Antibody variants against the replication termination protein of Bacillus vallismortis

The antibody Fv studied here covers a mixed surface on the replication termination protein of Bacillus vallismortis. Part of the site consists of β-strands, where aliphatic side chains lie among lysines. The rest is made of neighboring loops and helices that present acidic side chains and tyrosines. All the structures and binding effects described here come from computation rather than experiment.

Target sequence: MKEEKRSSTGFLVKQRAFLKLYMITMTEQERLYGLKLLEVLRSEFKEIGFKPNHTEVYRSLHELLDDGILKQIKVKKEGAKLQEVVLYQFKDYEAAKLYKKQLKVELDRCKKLIEKALSDNF

Starting Fv: VH: QVQLVQSGAEVKKPGASVKVSCKAFGYTFTDSIIHWVRQAPGQGLEWVGWIIVGEGFTKYAQKFQGRVTMTRDTSISTAYMELSRLRSDDTAVYYCARIRIDNPYKFMDVWGQGTMVTVSS VL: DIQMTQSPSSVSASVGDRVTIACRASQDIINNLNWYQQRPGKAPQLLIYAASNLHSGVPSRFSGSGSGTDFTLTINSLQPEDFATYYCQQSDLEGPTFGGGTKLEIK

Co-folded model of the target and the binder:
């Protein structure tokens, strides 16, 4: 009989979970829409040197859509017939809140792990 | 202290256009979505469309597609709804109503006083 | 479009009564439902959001319940100022829609 570690959540939060948190918050602020999402997220983390890649950003978005947390709507810009934009909205905001609540627990644990390492070794 | 103040009543003939204004007070206008909702005499509420004030994104009810245009002028904190090719069944009170941009529940928390538009020959 | 069906279309009740108004969506809207009160000659005012949350300043005699397709507004201990028309509204920005309204008349 052997005991195995089951999840990376026991150590650190997965990058996609972290990016989904930001996408949920951006949706709460009406800032999650089609163009330049990657550039916007990269600017959020520029000061601390985290550069999310294209694959992780768009897989994170796809997971929120597939899980029924977000939906997309097509909108037009005032007066511009040539500019149609995809805007992301909550389909199920209660699920989004639950996701954030559950992730908060994991982030608090990760914070404690990092703080312990810094305190013990520096 | 937050309020929406609409332009006055309008009387129009069939085939004309009307442009109703909605001026915002007491909050940052660009941090809102403005809905337009109408109510014919003795009838219920009917959604016409919305505009996200900051970006200028719009969505219109299918019934009004091609006849309605929603715009805003952020320099004077004012939203507009223009309805063209008017007919008698467009007679209604037209309301503007605000959703705060940071409101994930999308409820209309502040309403204008309404603008009566009468279309008669 | 998501159709919202309210019932009854009108109801008469006495002060102190408990009144229940139903709202049904044509498809699952989860809890994306708001209730508005409209007094005669006035603009609507928000009463309840996300099916069951009282808006600030709304008396506790008002409550909302339901999820999915079936929703209920309840007024406990009806007061004279509750004479109004009540509308449910599904809040999807793709195309929000209102119920037909329920006119509450005080006997």
């Amino acid at each position: 009989m052997k005991e195995e570690k089951r999840s990376s959540t026991g150590f650190l939060v997965k990058q996609r979970a972290f990016l989904k948190l930001y996408m949920i918050t951006m949706t709460e602020q009406e800032r999650l829409y089609g163009l330049k999402l990657l550039e916007v997220l990269r600017s959020e983390f520029k000061e601390i040197g985290f550069k999310p890649n294209h694959t992780e950003v768009y897989r994170s978005l796809h997971e929120l859509l597939d899980d029924g947390i977000l939906k997309q709507i097509k909108v037009k810009k005032e007066g511009a017939k040539l500019q149609e934009v995809v805007l992301y909205q909550f389909k199920d905001y209660e699920a989004a809140k639950l996701y954030k609540k559950q992730l908060k627990v994991e982030l608090d644990r990760c914070k404690k792990l990092i703080e312990k390492a810094l305190s013990d070794n520096f | 202290q937050v309020q929406l103040v609409q332009s006055g009543a309008e009387v129009k003939k069939p085939g004309a256009s009307v442009k109703v204004s909605c001026k915002a007070f007491g909050y940052t206008f660009t941090d809102s979505i403005i809905h337009w909702v109408r109510q014919a005499p003795g009838q219920g509420l009917e959604w016409v469309g919305w505009i996200i004030v900051g970006e200028g994104f719009t969505k219109y009810a299918q019934k009004f597609q091609g006849r309605v245009t929603m715009t805003r002028d952020t320099s004077i904190s004012t939203a507009y709804m223009e309805l063209s090719r008017l007919r008698s069944d467009d007679t209604a009170v037209y309301y503007c109503a605000r959703i705060r941009i940071d409101n994930p529940y999308k409820f209309m928390d502040v309403w204008g006083q309404g603008t009566m538009v009468t279309v008669s020959s | 479009d998501i159709q919202m069906t309210q019932s009854p279309s009108s109801v008469s009740a006495s002060v102190g009564d408990r009144v229940t108004i139903a709202c049904r969506a044509s498809q699952d809207i989860i809890n994306n439902l708001n209730w508005y009160q409209q007094r005669p000659g006035k603009a609507p005012q928000l009463l309840i959001y996300a099916a069951s949350n009282l808006h600030s300043g709304v008396p506790s005699r008002f409550s909302g319940s339901g999820s999915g397709t079936d929703f209920t507004l309840t007024i406990n201990s009806l007061q004279p100022e509750d004479f109004a028309t009540y509308y449910c509204q599904q809040s999807d920005l793709e195309g929000p829609t209102f119920g037909g309204g329920t006119k509450l008349e005080i006997k």

Antibody residues are marked HC for the heavy chain or LC for the light chain, and unmarked residues belong to the target. Numbering runs sequentially along each chain and follows no antibody scheme.

In the starting model, CDR-H2 lies along the target from K74 to E78, CDR-H3 reaches E30 and the helix bearing Y93, and the light chain meets K71, I73, Q89 and the region around K91. This design is the first lead, and each variant is built on the current lead and compared with it.

1. HC Y105→R is predicted to leave binding about the same. The CDR-H3 tyrosine rests against Y93 and hydrogen-bonds to K97. Arginine keeps the Y93 contact and forms a salt bridge with target E94, but it also brings a positive charge close to K97. Attraction and repulsion may cancel, and the starting design remains the lead.

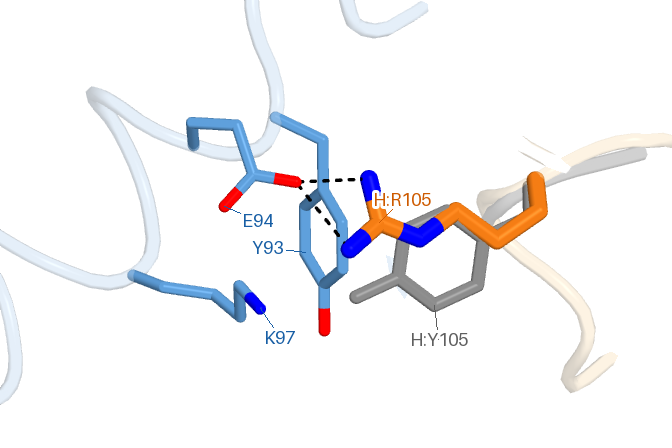
HC Y105→R is shown with the old side chain in gray, the new one in orange, and target residues Y93, E94 and K97 in blue. Here and below, any dashes link polar atoms that lie close in one sampled model; the description keeps to bonds found in a majority of the models.

2. HC D102→G is predicted to bind more tightly. The aspartate in CDR-H3 only grazes E28, whereas glycine makes a backbone-to-backbone hydrogen bond with it, and the adjacent HC I101 gains contact with Q29. Removing a carboxylate near an acidic patch, while freeing the backbone, probably lets the loop settle closer. This variant becomes the current lead.

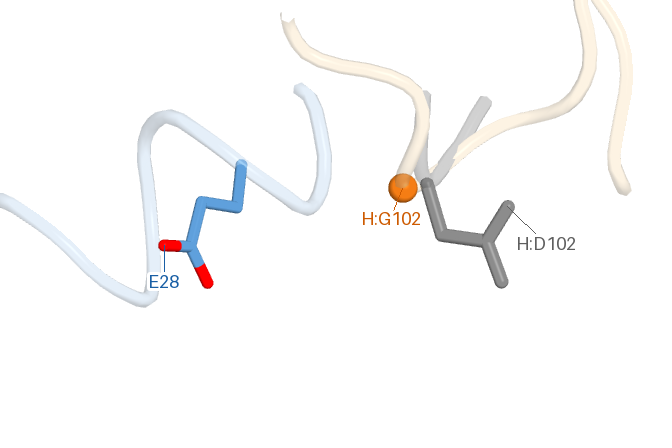
HC D102→G is shown beside target E28.

3. Together, HC F57→L/K106→H are expected to help. In CDR-H2, leucine keeps the phenylalanine's contacts with Y33, V75 and K77 but gives up V85. In CDR-H3, histidine replaces the lysine's salt bridge to E30 with a hydrogen bond. A salt bridge from HC E55 to K77 also disappears, as does a hydrogen bond from LC N32 to the K91 backbone. These contacts do not readily explain the gain, and this comparison cannot divide the credit. Both substitutions are carried forward.

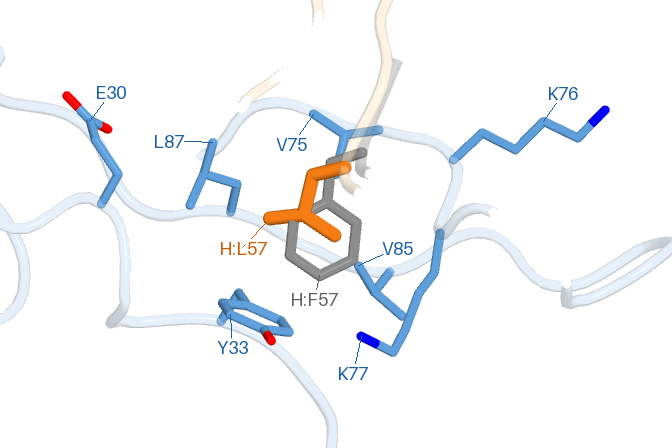
HC F57→L is shown among target residues including Y33, V75, K77 and V85.

4. HC L57→F, which restores the ring while keeping HC H106, is predicted to bind more weakly. Phenylalanine adds V85 and L87 to the leucine's contacts, yet the backbone of HC E55 loses its hydrogen bond to K77. The larger side chain may shift CDR-H2 enough to cost more than the extra packing returns. Since nothing else is substituted, the preference for leucine in this background is isolated, and leucine stays.

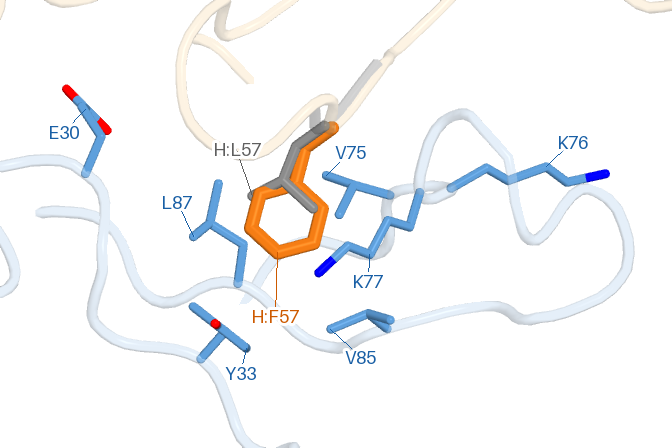
HC L57→F is shown with target Y33, V75, K77, V85 and L87.

5. HC I33→Y/L57→F is predicted to destabilize the complex. The CDR-H1 isoleucine lies against E30, and tyrosine keeps that contact while adding hydrogen bonds to E30 and Q89. Phenylalanine reaches V85, and nearby heavy-chain residues gain contacts with E78 and I73. However, HC I52 and HC H106 lose their interactions with E30, and the HC E55 backbone bond to K77 breaks again. The tyrosine may displace existing partners of E30, though its effect cannot be separated from that of phenylalanine. Neither is kept.

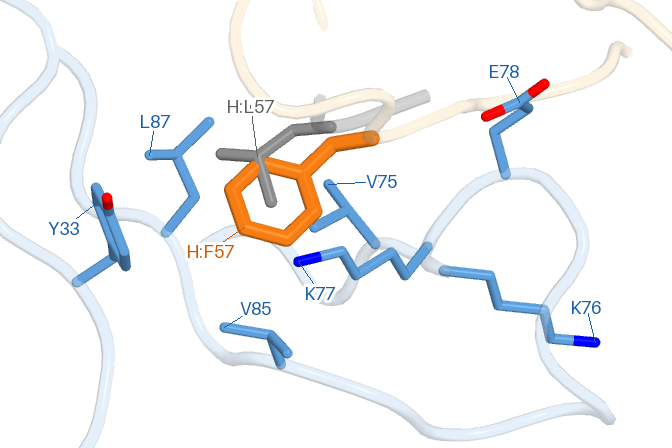
HC L57→F is shown near target Y33, V85 and the stretch from V75 to E78.

6. With HC I101→V/P104→G, the Fv is predicted to bind slightly better. Valine covers Q29 and E30 as isoleucine does. Further along CDR-H3, glycine gives up the proline's packing against F90 and Y93 and instead hydrogen-bonds to Y93 through its backbone. The small gain belongs to the pair, and both substitutions enter the current lead.

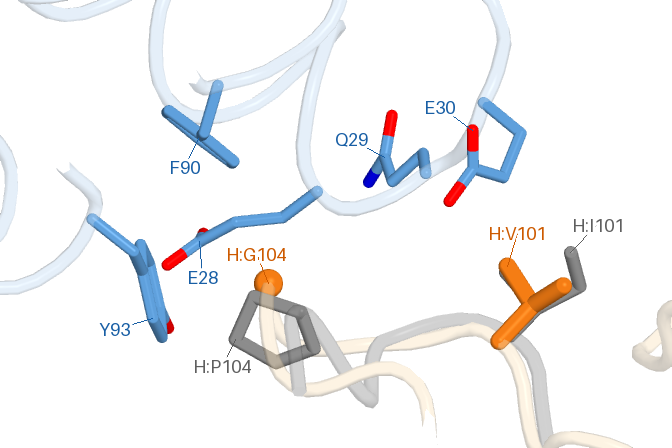
HC I101→V/P104→G is shown with target E28, Q29, E30, F90 and Y93.

7. HC L57→F/N103→T is expected to hurt. Phenylalanine exchanges the leucine's contact with L87 for one with V85, and the HC E55 backbone again lets go of K77. In CDR-H3, the asparagine's packing against Y93 gives way to a backbone hydrogen bond from threonine, while HC G104 loses its own bond to Y93. New contacts from HC W50 to I73 and from the light chain to K91 apparently do not compensate. The lead is unchanged.

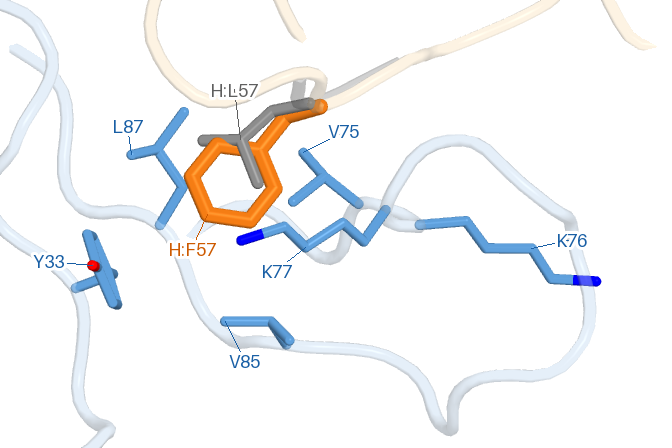
HC L57→F is shown against target V75, K77, V85 and L87, together with Y33.

8. HC T58→I/G104→P is predicted to be tolerated, with no clear gain or loss. HC position 58 pairs with K76 through backbone atoms, which isoleucine supplies just as threonine does. Proline trades the glycine's hydrogen bond to Y93 for packing against F90 and Y93, plausibly an even exchange. The current lead keeps threonine and glycine.

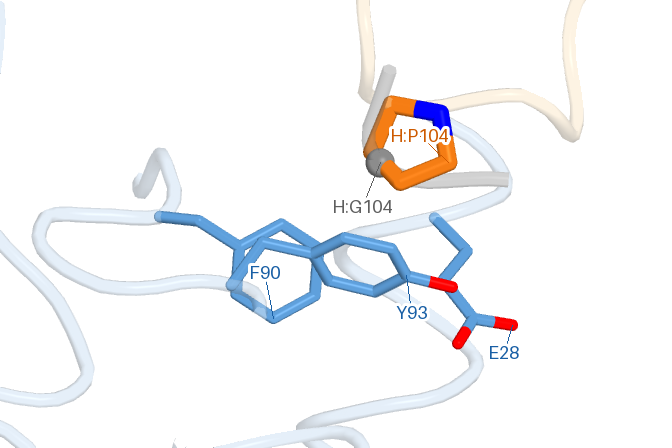
HC G104→P is shown with target E28, F90 and Y93.

9. HC G104→M is predicted to be damaging. In place of the glycine's backbone bond to Y93, the long side chain touches E28, F90, A96, K97 and K100, while HC H106 and LC N32 pick up interactions with Y93. Hydrogen bonds are lost from HC Y105 to K97 and from LC N31 to target E94. Making room for methionine probably disturbs these polar contacts along the helix, a reminder to inspect the neighbors of any enlarged residue. The substitution is dropped.

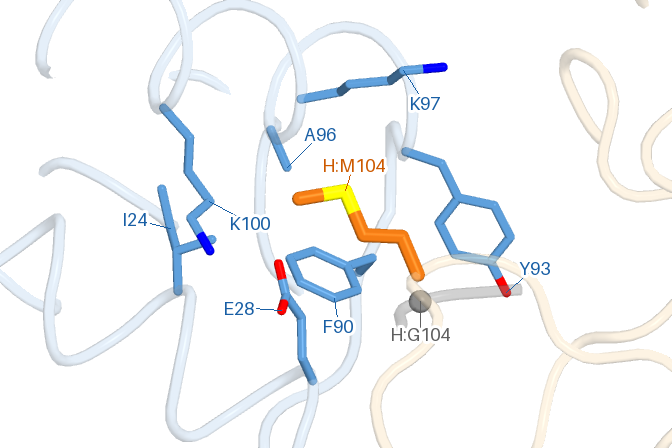
HC G104→M is shown among target E28, F90, Y93, A96, K97 and K100.

10. On its own, HC G104→P makes little difference to predicted binding. As in variant 8, contact with the F90 and Y93 rings replaces the backbone hydrogen bond. Either compact residue therefore seems to suit this position, so the slight gain in variant 6 should not be assigned to glycine alone. Glycine remains in the lead.

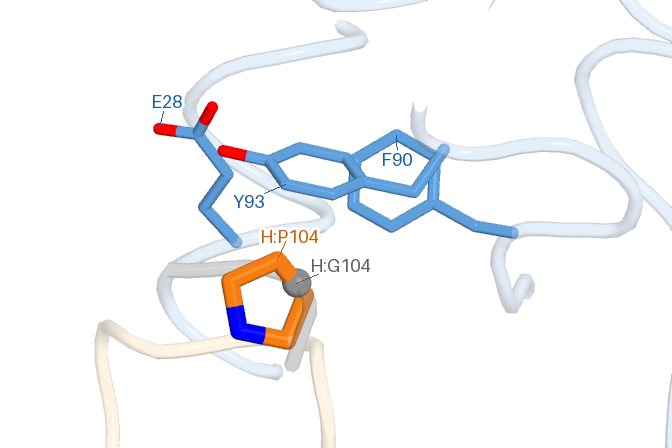
HC G104→P is shown beside the target's F90 and Y93 rings and E28.

11. Predicted binding is essentially unchanged by HC I52→L/V53→T. Within CDR-H2, leucine leans on E30 as isoleucine does, and neither valine nor threonine at HC position 53 makes a lasting contact with the target. HC I51, HC T58 and the backbone of HC R72 gain interactions with E78, without evident benefit. These similarly sized replacements are not carried forward.

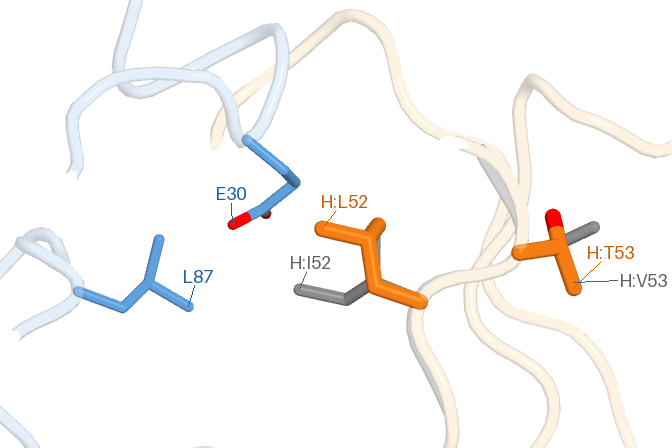
HC I52→L/V53→T is shown with target E30 and L87.

12. HC L57→F/LC E94→D is predicted to bind about as well as the current lead. Phenylalanine keeps Y33 and V75 and gains V85, but leaves K77 and L87. In CDR-L3, aspartate touches I73 as glutamate does. Packing is added at target I73, E78 and E94, while HC G104, HC Y105 and LC N31 lose hydrogen bonds to the Y93 helix. Unlike in variants 4, 5 and 7, the HC E55 backbone bond to K77 is not lost, which may be why phenylalanine is tolerated here. The contacts do not show how the aspartate might contribute, and the lead stands.

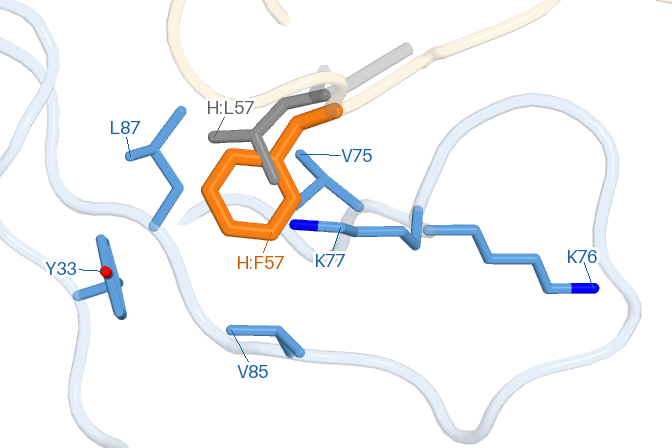
HC L57→F is shown with target Y33 and the strand residues V75, K76, K77, V85 and L87.

13. The HC G56→K/Y105→I variant is predicted to bind worse. Lysine preserves the glycine's backbone pairing with E78 but forms no salt bridge there. The framework residue HC R72 loses its own salt bridge to E78, although HC T58 gains contact with that glutamate. Isoleucine still meets Y93 but cannot make the tyrosine's hydrogen bonds to target E94 and K97. The HC G104 bond to Y93 and the LC I30 contact with target D92 also go. Either substitution could be responsible, and neither is kept.

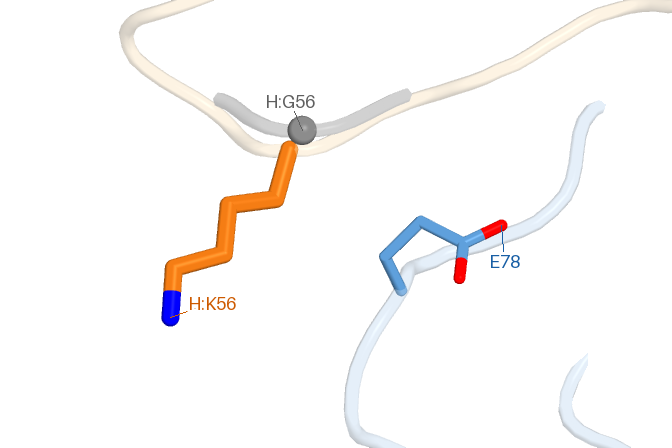
HC G56→K is shown next to target E78.

14. Weaker binding is predicted for HC W50→I/N103→F. The CDR-H2 tryptophan lies against V75, whereas the smaller isoleucine has no persistent target contact. In CDR-H3, the asparagine sits against Y93, but phenylalanine only brushes Y93 and E28. HC I52 leaves E30, and HC E55 loses its hydrogen bonds to Y33 and K77, despite gaining a salt bridge to the latter. Both replacements appear to fit poorly, though their separate costs are unknown, and both are set aside.

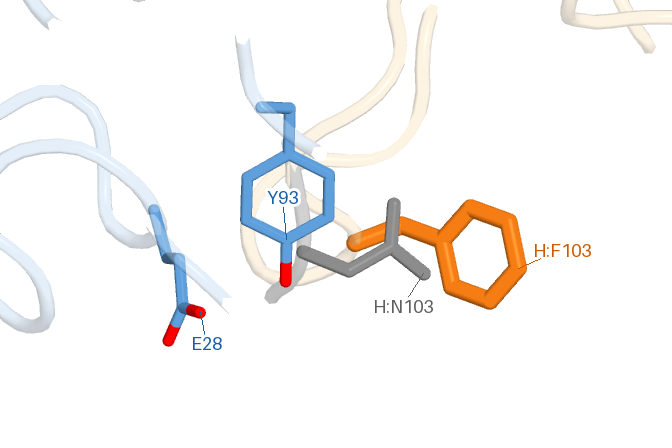
HC N103→F is shown with target E28 and Y93.

The best design overall is variant 6, which carries HC F57→L/I101→V/D102→G/P104→G/K106→H and an unchanged light chain. It is predicted to bind far better than the starting Fv, and its interface is modelled with confidence.

Final Fv: VH: QVQLVQSGAEVKKPGASVKVSCKAFGYTFTDSIIHWVRQAPGQGLEWVGWIIVGEGLTKYAQKFQGRVTMTRDTSISTAYMELSRLRSDDTAVYYCARIRVGNGYHFMDVWGQGTMVTVSS VL: DIQMTQSPSSVSASVGDRVTIACRASQDIINNLNWYQQRPGKAPQLLIYAASNLHSGVPSRFSGSGSGTDFTLTINSLQPEDFATYYCQQSDLEGPTFGGGTKLEIK

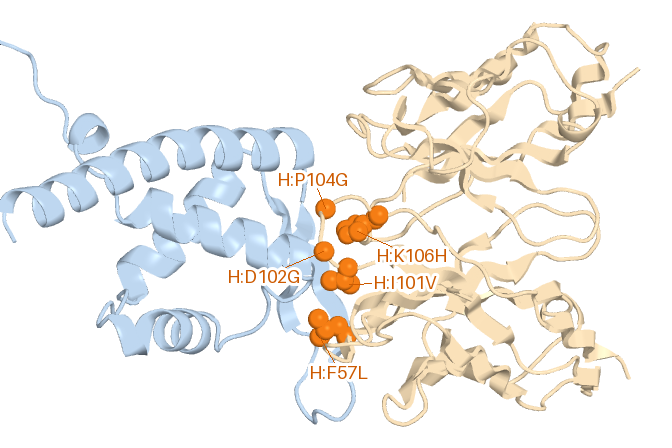
The whole final complex is shown with the target in pale blue, the Fv in pale orange, and the side chains that differ from the start as orange spheres.

Along the target's strands, the predictions favor a CDR-H2 that pairs backbone to backbone, with HC G56 meeting E78 and HC T58 meeting K76. Leucine at HC position 57 suits the patch formed by Y33, V75, K77 and L87, where phenylalanine tends to do worse. The best model supports this loop with HC W50 on V75, hydrogen bonds from HC E55 to Y33 and K77, and a salt bridge from HC R72 to E78.

At the acidic patch from E28 to E30, the predictions favor glycine over aspartate at HC position 102, allowing a backbone hydrogen bond. An aliphatic residue at HC 101 and histidine at HC 106 fit alongside it, though neither is tested alone. Against the Y93 helix, HC 104 is best kept compact, as glycine or proline, and HC 105 accepts tyrosine or arginine, both of which combine packing with a polar interaction. The light chain completes the site, notably with LC D92 opposite K71 and LC N31 bonded to target E94. The models argue against negative charge at HC 102, a long side chain at HC 104, and added bulk that gains packing at the expense of neighboring hydrogen bonds.